Interviewer: The target is the bacterial S23 ribosomal protein: MAFKFERLEVWQLALNYVDLIYDLSAMLPHSEDYNLKSQIRRAATSISLNIAEGSIGLTDAEQRRFISIAIRSLVETIACLHLIHRRKYLEDLAILRQAYRDGETLFKRLKAFQNALDTSAIREDSPTYEYDEPSPF

The starting nanobody is: QVQLQESGGGLVQPGGSLRLSCAASGFTVSKSLMSWVRQAPGEGREWVSSIETREGLAYYADSVKGRFTIARDNVKNTLYLLMDSLKSDDTAVYYCARLEFKTWDTSWGQGTQVTVSS

Folding the sequences together gives this model.
Amino acid sequence: MAFKFERLEVWQLALNYVDLIYDLSAMLPHSEDYNLKSQIRRAATSISLNIAEGSIGLTDAEQRRFISIAIRSLVETIACLHLIHRRKYLEDLAILRQAYRDGETLFKRLKAFQNALDTSAIREDSPTYEYDEPSPF
Amino acid sequence: QVQLQESGGGLVQPGGSLRLSCAASGFTVSKSLMSWVRQAPGEGREWVSSIETREGLAYYADSVKGRFTIARDNVKNTLYLLMDSLKSDDTAVYYCARLEFKTWDTSWGQGTQVTVSS
């Protein structure tokens, strides 16, 4: 069964993050209307849409795939925040720092949500872990 | 002192391939959110790809998905971007960057030029 409580929480976190991204991106100059502004807004909106799409999915595996897309979109917004910071468009960095904090919180919750989804049916195929980190002994 | 040094750029024909490298020092690549960002002539910088810590999951911009591969070598502390099926629109200076969730720990390389032209 899907984790309804956690889906509701990550949905609310995503909506709050999207609102913050819209507020922040509204401060960008008009020269960015079709560049950074549109890019970060599209990516942020994609986070919430994919969380919602996953919540109506038929299987945990399908929901996990939509959550992966949401995480990818979140990472894109973080990259855009760094580009915005580099351009020095924002004199007061308080809203930018809040966006970083909220973005990190959302990332951790999406990763936790993704890991908690039941994939026990067919999932034991992660040979990548054996491949990369063998040597702790 | 954090340093990032890109290499591997050059002139290539459309459909060609290149491998970019980013040698890192002063921090551990596998413990950071590492990214490639590019800047085409007369344009702003555009995010291309990122690779996260621990599991090393990779994320790509739609414009490069399926053609580019981000990778890292933890022994050499080096980030890579493998670029296949290059198009003229990929012409840009490519920057290696440590783009964390924390604003104050941002690091950028000097960039390497990739030119796709017949």

Designer: All structures and binding effects here are model predictions, so experiments might show something different.

Interviewer: Numbering sequentially along each chain, does E52W+Y59E make the binder less effective?

Designer: Yes, far less effective, by prediction. In the binder's CDR2 loop, Glu52 lies against target Phe107 and forms a salt bridge with Lys111, while Tyr59 rests on target Ile71, Arg72 and Val75. The variant has no reliable pose. Losing the charge pair or the aromatic cover could explain that.

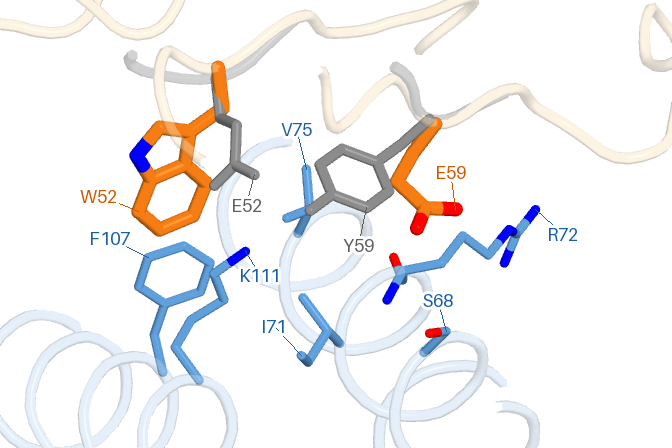
E52W+Y59E overlaid on the earlier pose, with old side chains gray, new ones orange, and target residues, including Arg72, Phe107 and Lys111, blue. In every panel, a dashed line is a polar contact in that particular model; only those that persist from model to model count as bonds in the text.

Interviewer: How does E100I alter the interaction?

Designer: The predicted interaction is greatly diminished. Binder Glu100, in CDR3, hydrogen-bonds through its backbone to target His82, and with isoleucine no convincing complex emerges. Isoleucine has the same backbone atoms, so that contact alone doesn't explain the loss.

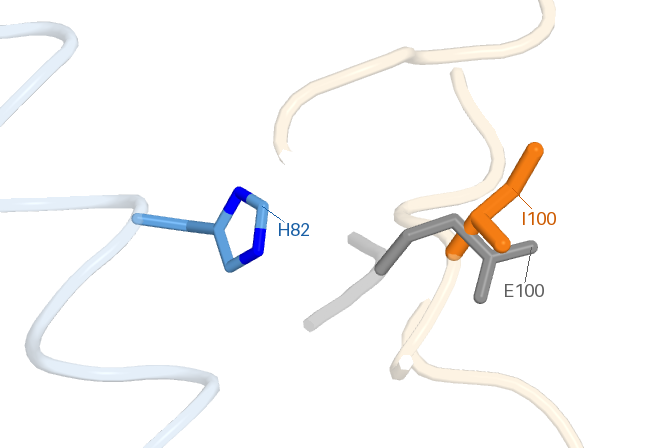
E100I beside target His82.

Interviewer: In the model, does F101I+T103V tighten or loosen the complex?

Designer: It loosens the modelled complex sharply, leaving its arrangement uncertain. In CDR3, Phe101 nestles against target Ile78, Glu104 and Phe107, whereas Thr103 only grazes target Tyr100. I suspect the missing ring, though this round doesn't separate the swaps.

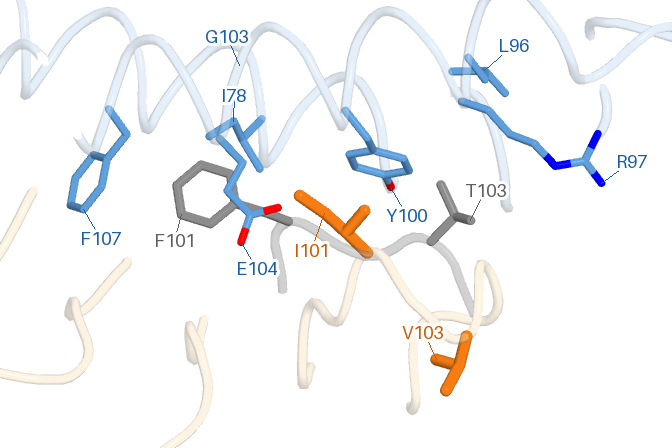
F101I+T103V with target Ile78, Tyr100, Glu104 and Phe107.

Interviewer: Is the binder improved by S50F+E55F?

Designer: It appears not; predicted binding is much worse. These CDR2 residues make only light contact, Ser50 with target Val75 and Glu55 with target Lys111. With two phenylalanines the binder finds no clear placement, perhaps through crowding or the loss of an acid near the lysine.

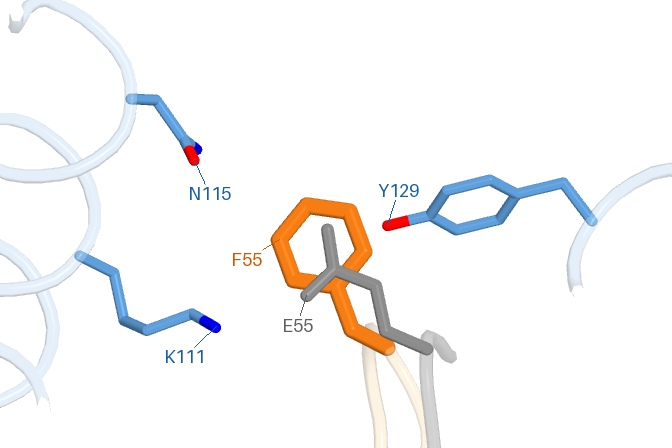
E55F overlaid on the earlier pose, near target Lys111, Asn115 and Tyr129.

Interviewer: If Y59F+T106F went in, would the complex be more or less stable?

Designer: Far less stable, the model suggests, with no dependable pose. Binder Tyr59 loses its hydroxyl beside target Ile71, Arg72 and Val75. CDR3's Thr106, which sits against target His82, becomes bulky and nonpolar. Either change could be responsible.

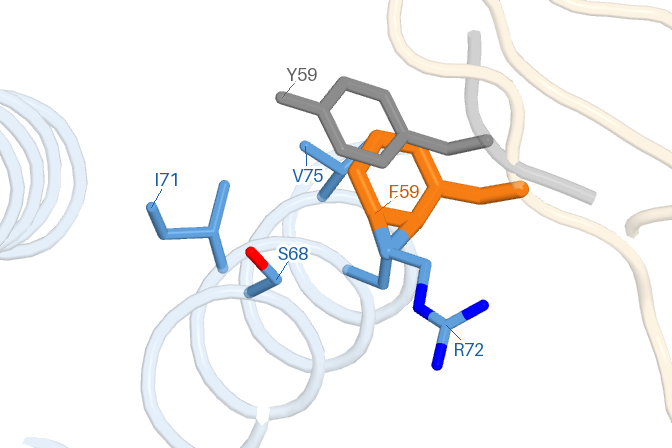
Y59F with target Ser68, Ile71, Arg72 and Val75.

Interviewer: Does Y59F+T106L render the binder less effective?

Designer: Yes, predicted binding falls steeply, and the placement is again unresolved. Leucine in place of phenylalanine at binder position 106 brings no rescue. Target His82 may prefer a small polar neighbour, but both rounds share Y59F, so the cause stays open.

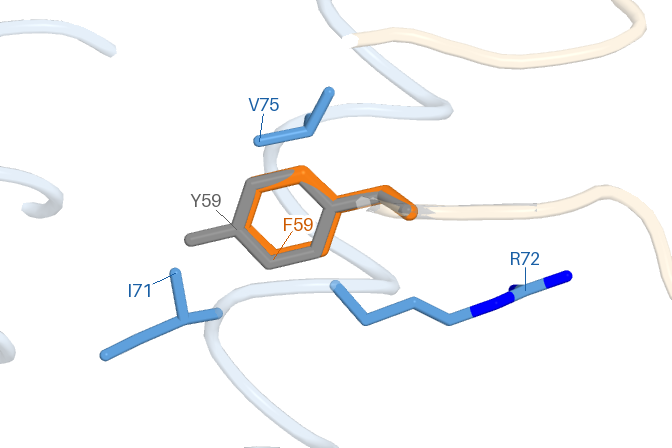
Y59F overlaid on the earlier pose, by target Ile71, Arg72 and Val75.

Interviewer: What does F101T do to the interaction?

Designer: It greatly diminishes the computed interaction. This swap isolates binder Phe101, and without it no credible pose remains. Threonine is probably too small to replace a broad ring against target Ile78, Glu104 and Phe107, which also fits the earlier isoleucine result.

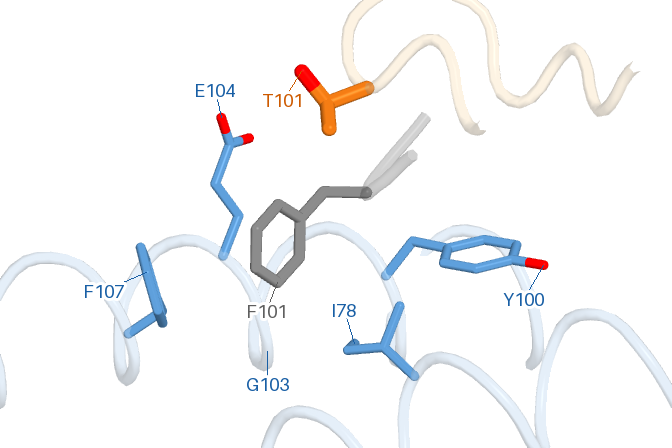
F101T overlaid on the earlier pose, among target Ile78, Glu104 and Phe107.

Interviewer: Does Y59D+L99I tighten or loosen the modelled complex?

Designer: It loosens it severely, and the model cannot place the binder with confidence. Aspartate offers little to cover target Ile71 and Val75 as binder Tyr59 does. CDR3's Leu99 fits against target Ala79 and His82, where isoleucine's earlier branching might sit poorly.

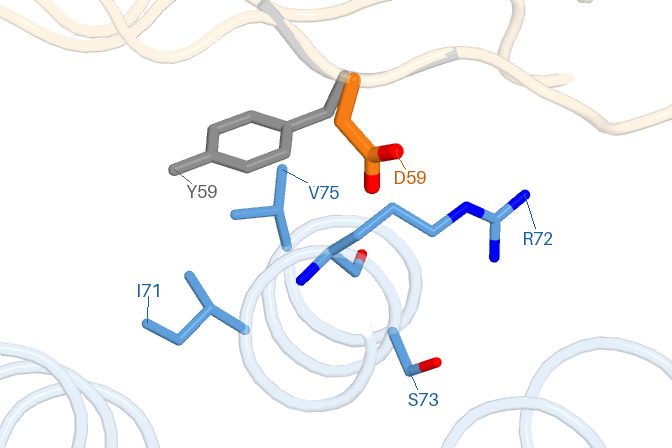
Y59D overlaid on the earlier pose, near target Ile71, Arg72 and Val75.

Interviewer: Does E52D+E100V improve the binder?

Designer: Apparently not; expected binding worsens greatly, with no settled pose. Aspartate keeps binder Glu52's charge but may be too short to reach target Lys111. Valine could distort the binder backbone that meets target His82. Their effects can't be separated here.

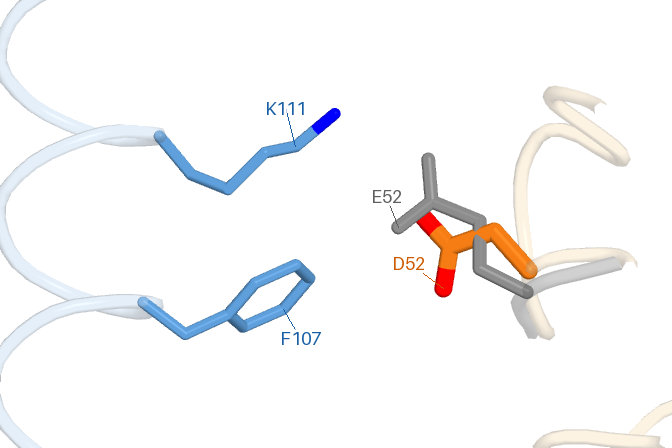
E52D overlaid on the earlier pose, with target Phe107 and Lys111.

Interviewer: Would T53P+L57T make the complex more or less stable?

Designer: Much more stable, by prediction, and this variant becomes the incumbent. Both swaps lie in CDR2. Position 53 has no lasting target contact before or after, and position 57 only brushes target Lys111 either way, so their contacts don't explain the gain. Proline may steady the loop, or threonine may suit an exposed spot better than leucine.

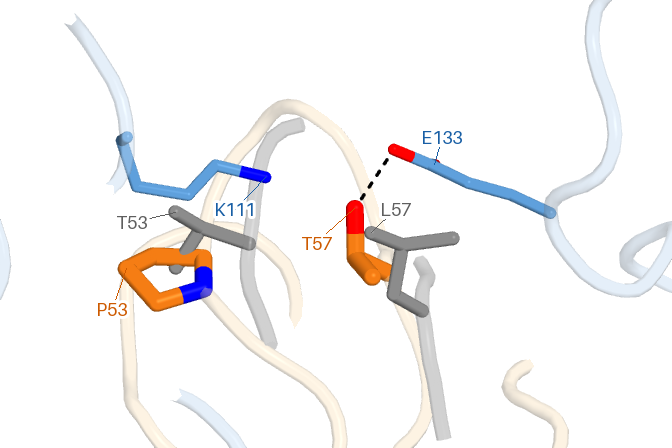
T53P+L57T with target Lys111 and Glu133.

Interviewer: Does L99E make that incumbent less effective?

Designer: Yes, it is predicted to bind less well. Binder Leu99 rests on target Ala79 and His82, whereas Glu99 pairs with target Arg109 in a different pose. A charge is probably unwelcome where the leucine sits, and the new salt bridge doesn't appear to compensate.

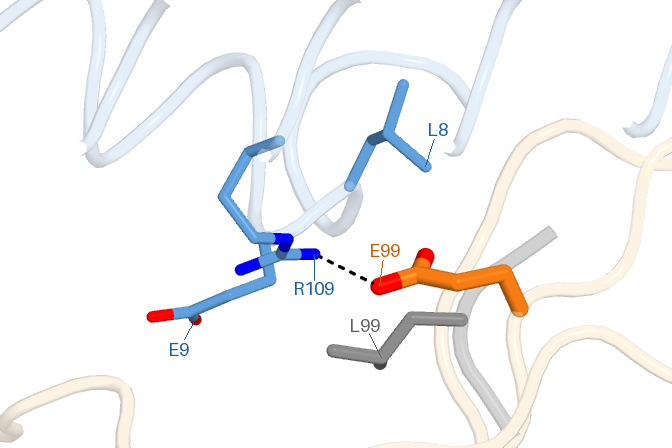
L99E with the old binder overlaid on the new pose, near target Leu8, Glu9 and Arg109.

Interviewer: How does T103Y change the interaction?

Designer: The predicted interaction is enhanced, and the swap joins the incumbent. Like the threonine, Tyr103 in CDR3 only skims target His82 and Tyr100. Neighbouring binder Trp104 actually loses its packing against target His85, Leu93 and Leu96, so the contacts leave this gain unexplained.

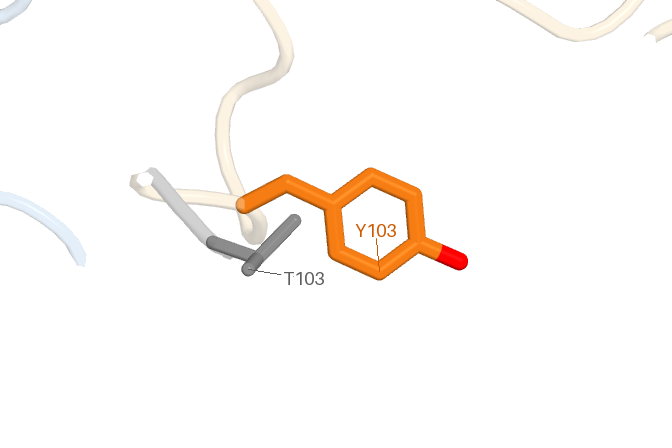
T103Y, with no target residue near enough to draw.

Interviewer: In the model, is the complex tighter or looser with L33Y+K102V?

Designer: Far looser, with no trustworthy modelled pose. Leu33 in CDR1 lightly touches target Ile78, and Lys102 in CDR3 forms a salt bridge with target Glu104. Valine cannot keep that pairing, and tyrosine may crowd the interface; either could matter.

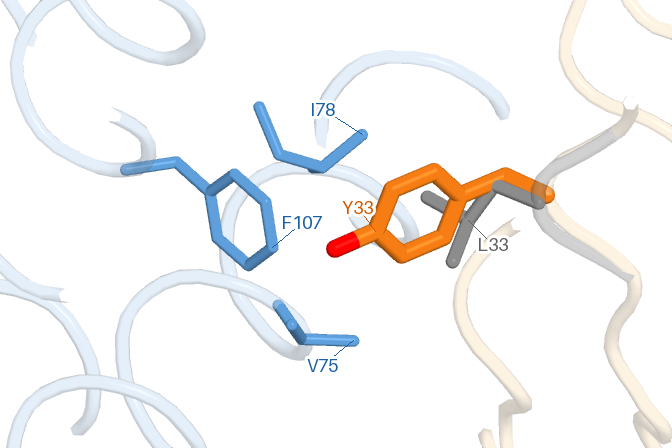
L33Y overlaid on the earlier pose, beside target Val75, Ile78 and Phe107.

Interviewer: Is the incumbent improved by T57Y+Y59I?

Designer: It appears not; predicted binding worsens and the pose shifts. Binder position 57 trades a glancing contact with target Lys111 for a hydrogen bond to Arg64. Ile59 keeps only target Arg72 of the tyrosine's partners. Binder Leu33 gains packing on target Val75, but in the framework, Arg45 loses its packing on target Leu83, Trp47 its packing on Arg72, and Tyr60 its backbone bond to Arg72. Those losses plausibly outweigh the gains.

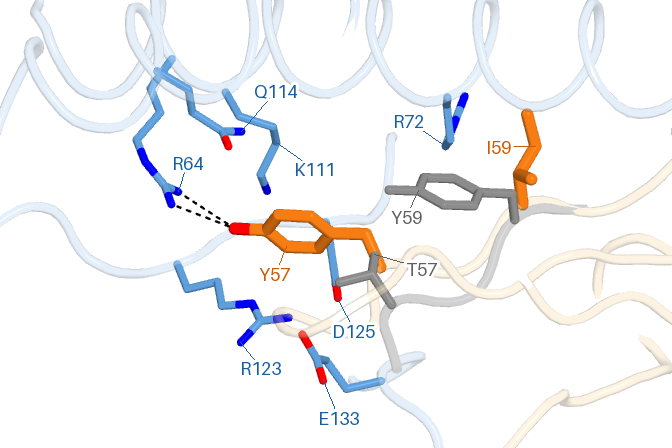
T57Y+Y59I with target Arg64, Arg72 and Lys111.

Interviewer: With E100V alone, would the complex be more or less stable?

Designer: Far less stable in the prediction, with no clear pose to preserve the backbone bond to target His82. Valine and isoleucine both branch next to the backbone and both remove a charge, so either feature might disturb the shape of CDR3.

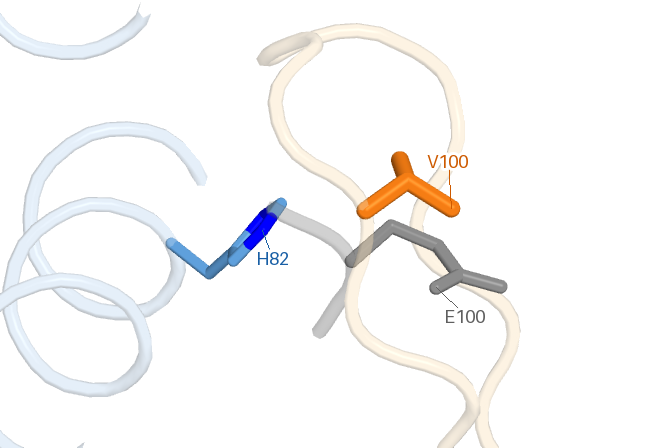
E100V beside target His82.

Interviewer: Does E55G+L99E leave the binder less effective?

Designer: Yes, far less, according to the model. The incumbent's Glu55 forms a salt bridge with target Lys111, while glycine makes no lasting contact. Binder Glu99 again leaves target Ala79 and His82 for Arg109 in a different pose. The drop exceeds that of L99E alone, hinting that Glu55 matters, although that earlier round lacked Tyr103.

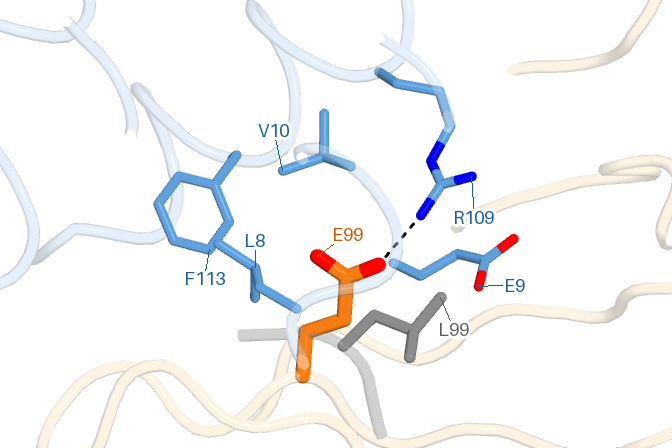
L99E with the old binder overlaid on the new pose, near target Leu8, Arg109 and Phe113.

Interviewer: Which design ranks best overall?

Designer: The one carrying T53P+L57T+T103Y, predicted to bind far better than the start and with a confidently modelled interface: QVQLQESGGGLVQPGGSLRLSCAASGFTVSKSLMSWVRQAPGEGREWVSSIEPREGTAYYADSVKGRFTIARDNVKNTLYLLMDSLKSDDTAVYYCARLEFKYWDTSWGQGTQVTVSS

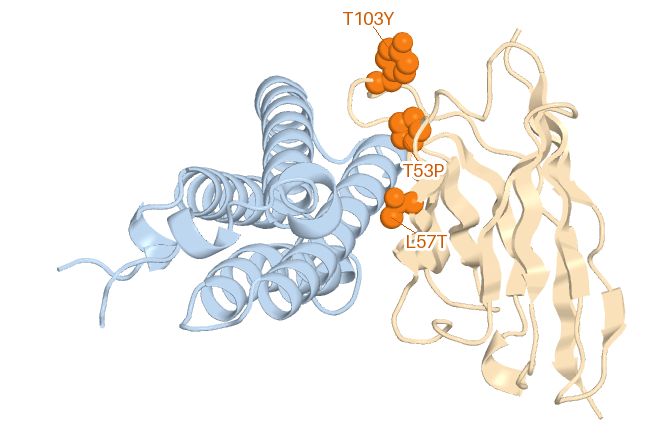
The whole final complex, with the target pale blue, the binder pale orange and the side chains of T53P+L57T+T103Y as orange spheres.

Interviewer: What does this target want from a binder?

Designer: The predictions favor aromatic and nonpolar side chains along the target's helices: binder Phe101 on Ile78 and Phe107, Tyr59 on Ile71, Arg72 and Val75, and Leu99 on Ala79 and His82. Framework Trp47 covers target Arg72, Glu76 and Ala79, and Trp108 covers Leu83 and Arg86, though neither tryptophan is varied.

Around these sit matched charges: binder Glu52 and Glu55 with target Lys111, binder Asp62 with Arg72, and binder Lys102 with Glu104. Target His82 hydrogen-bonds with binder Thr106 and the Glu100 backbone. At the binder's margins, the predictions favor Pro53 together with Thr57, plus Tyr103.

They argue against a small residue at binder position 101, an acid at 99, and valine or isoleucine at 100. Every replacement of Tyr59 also fares worse, though always alongside another swap.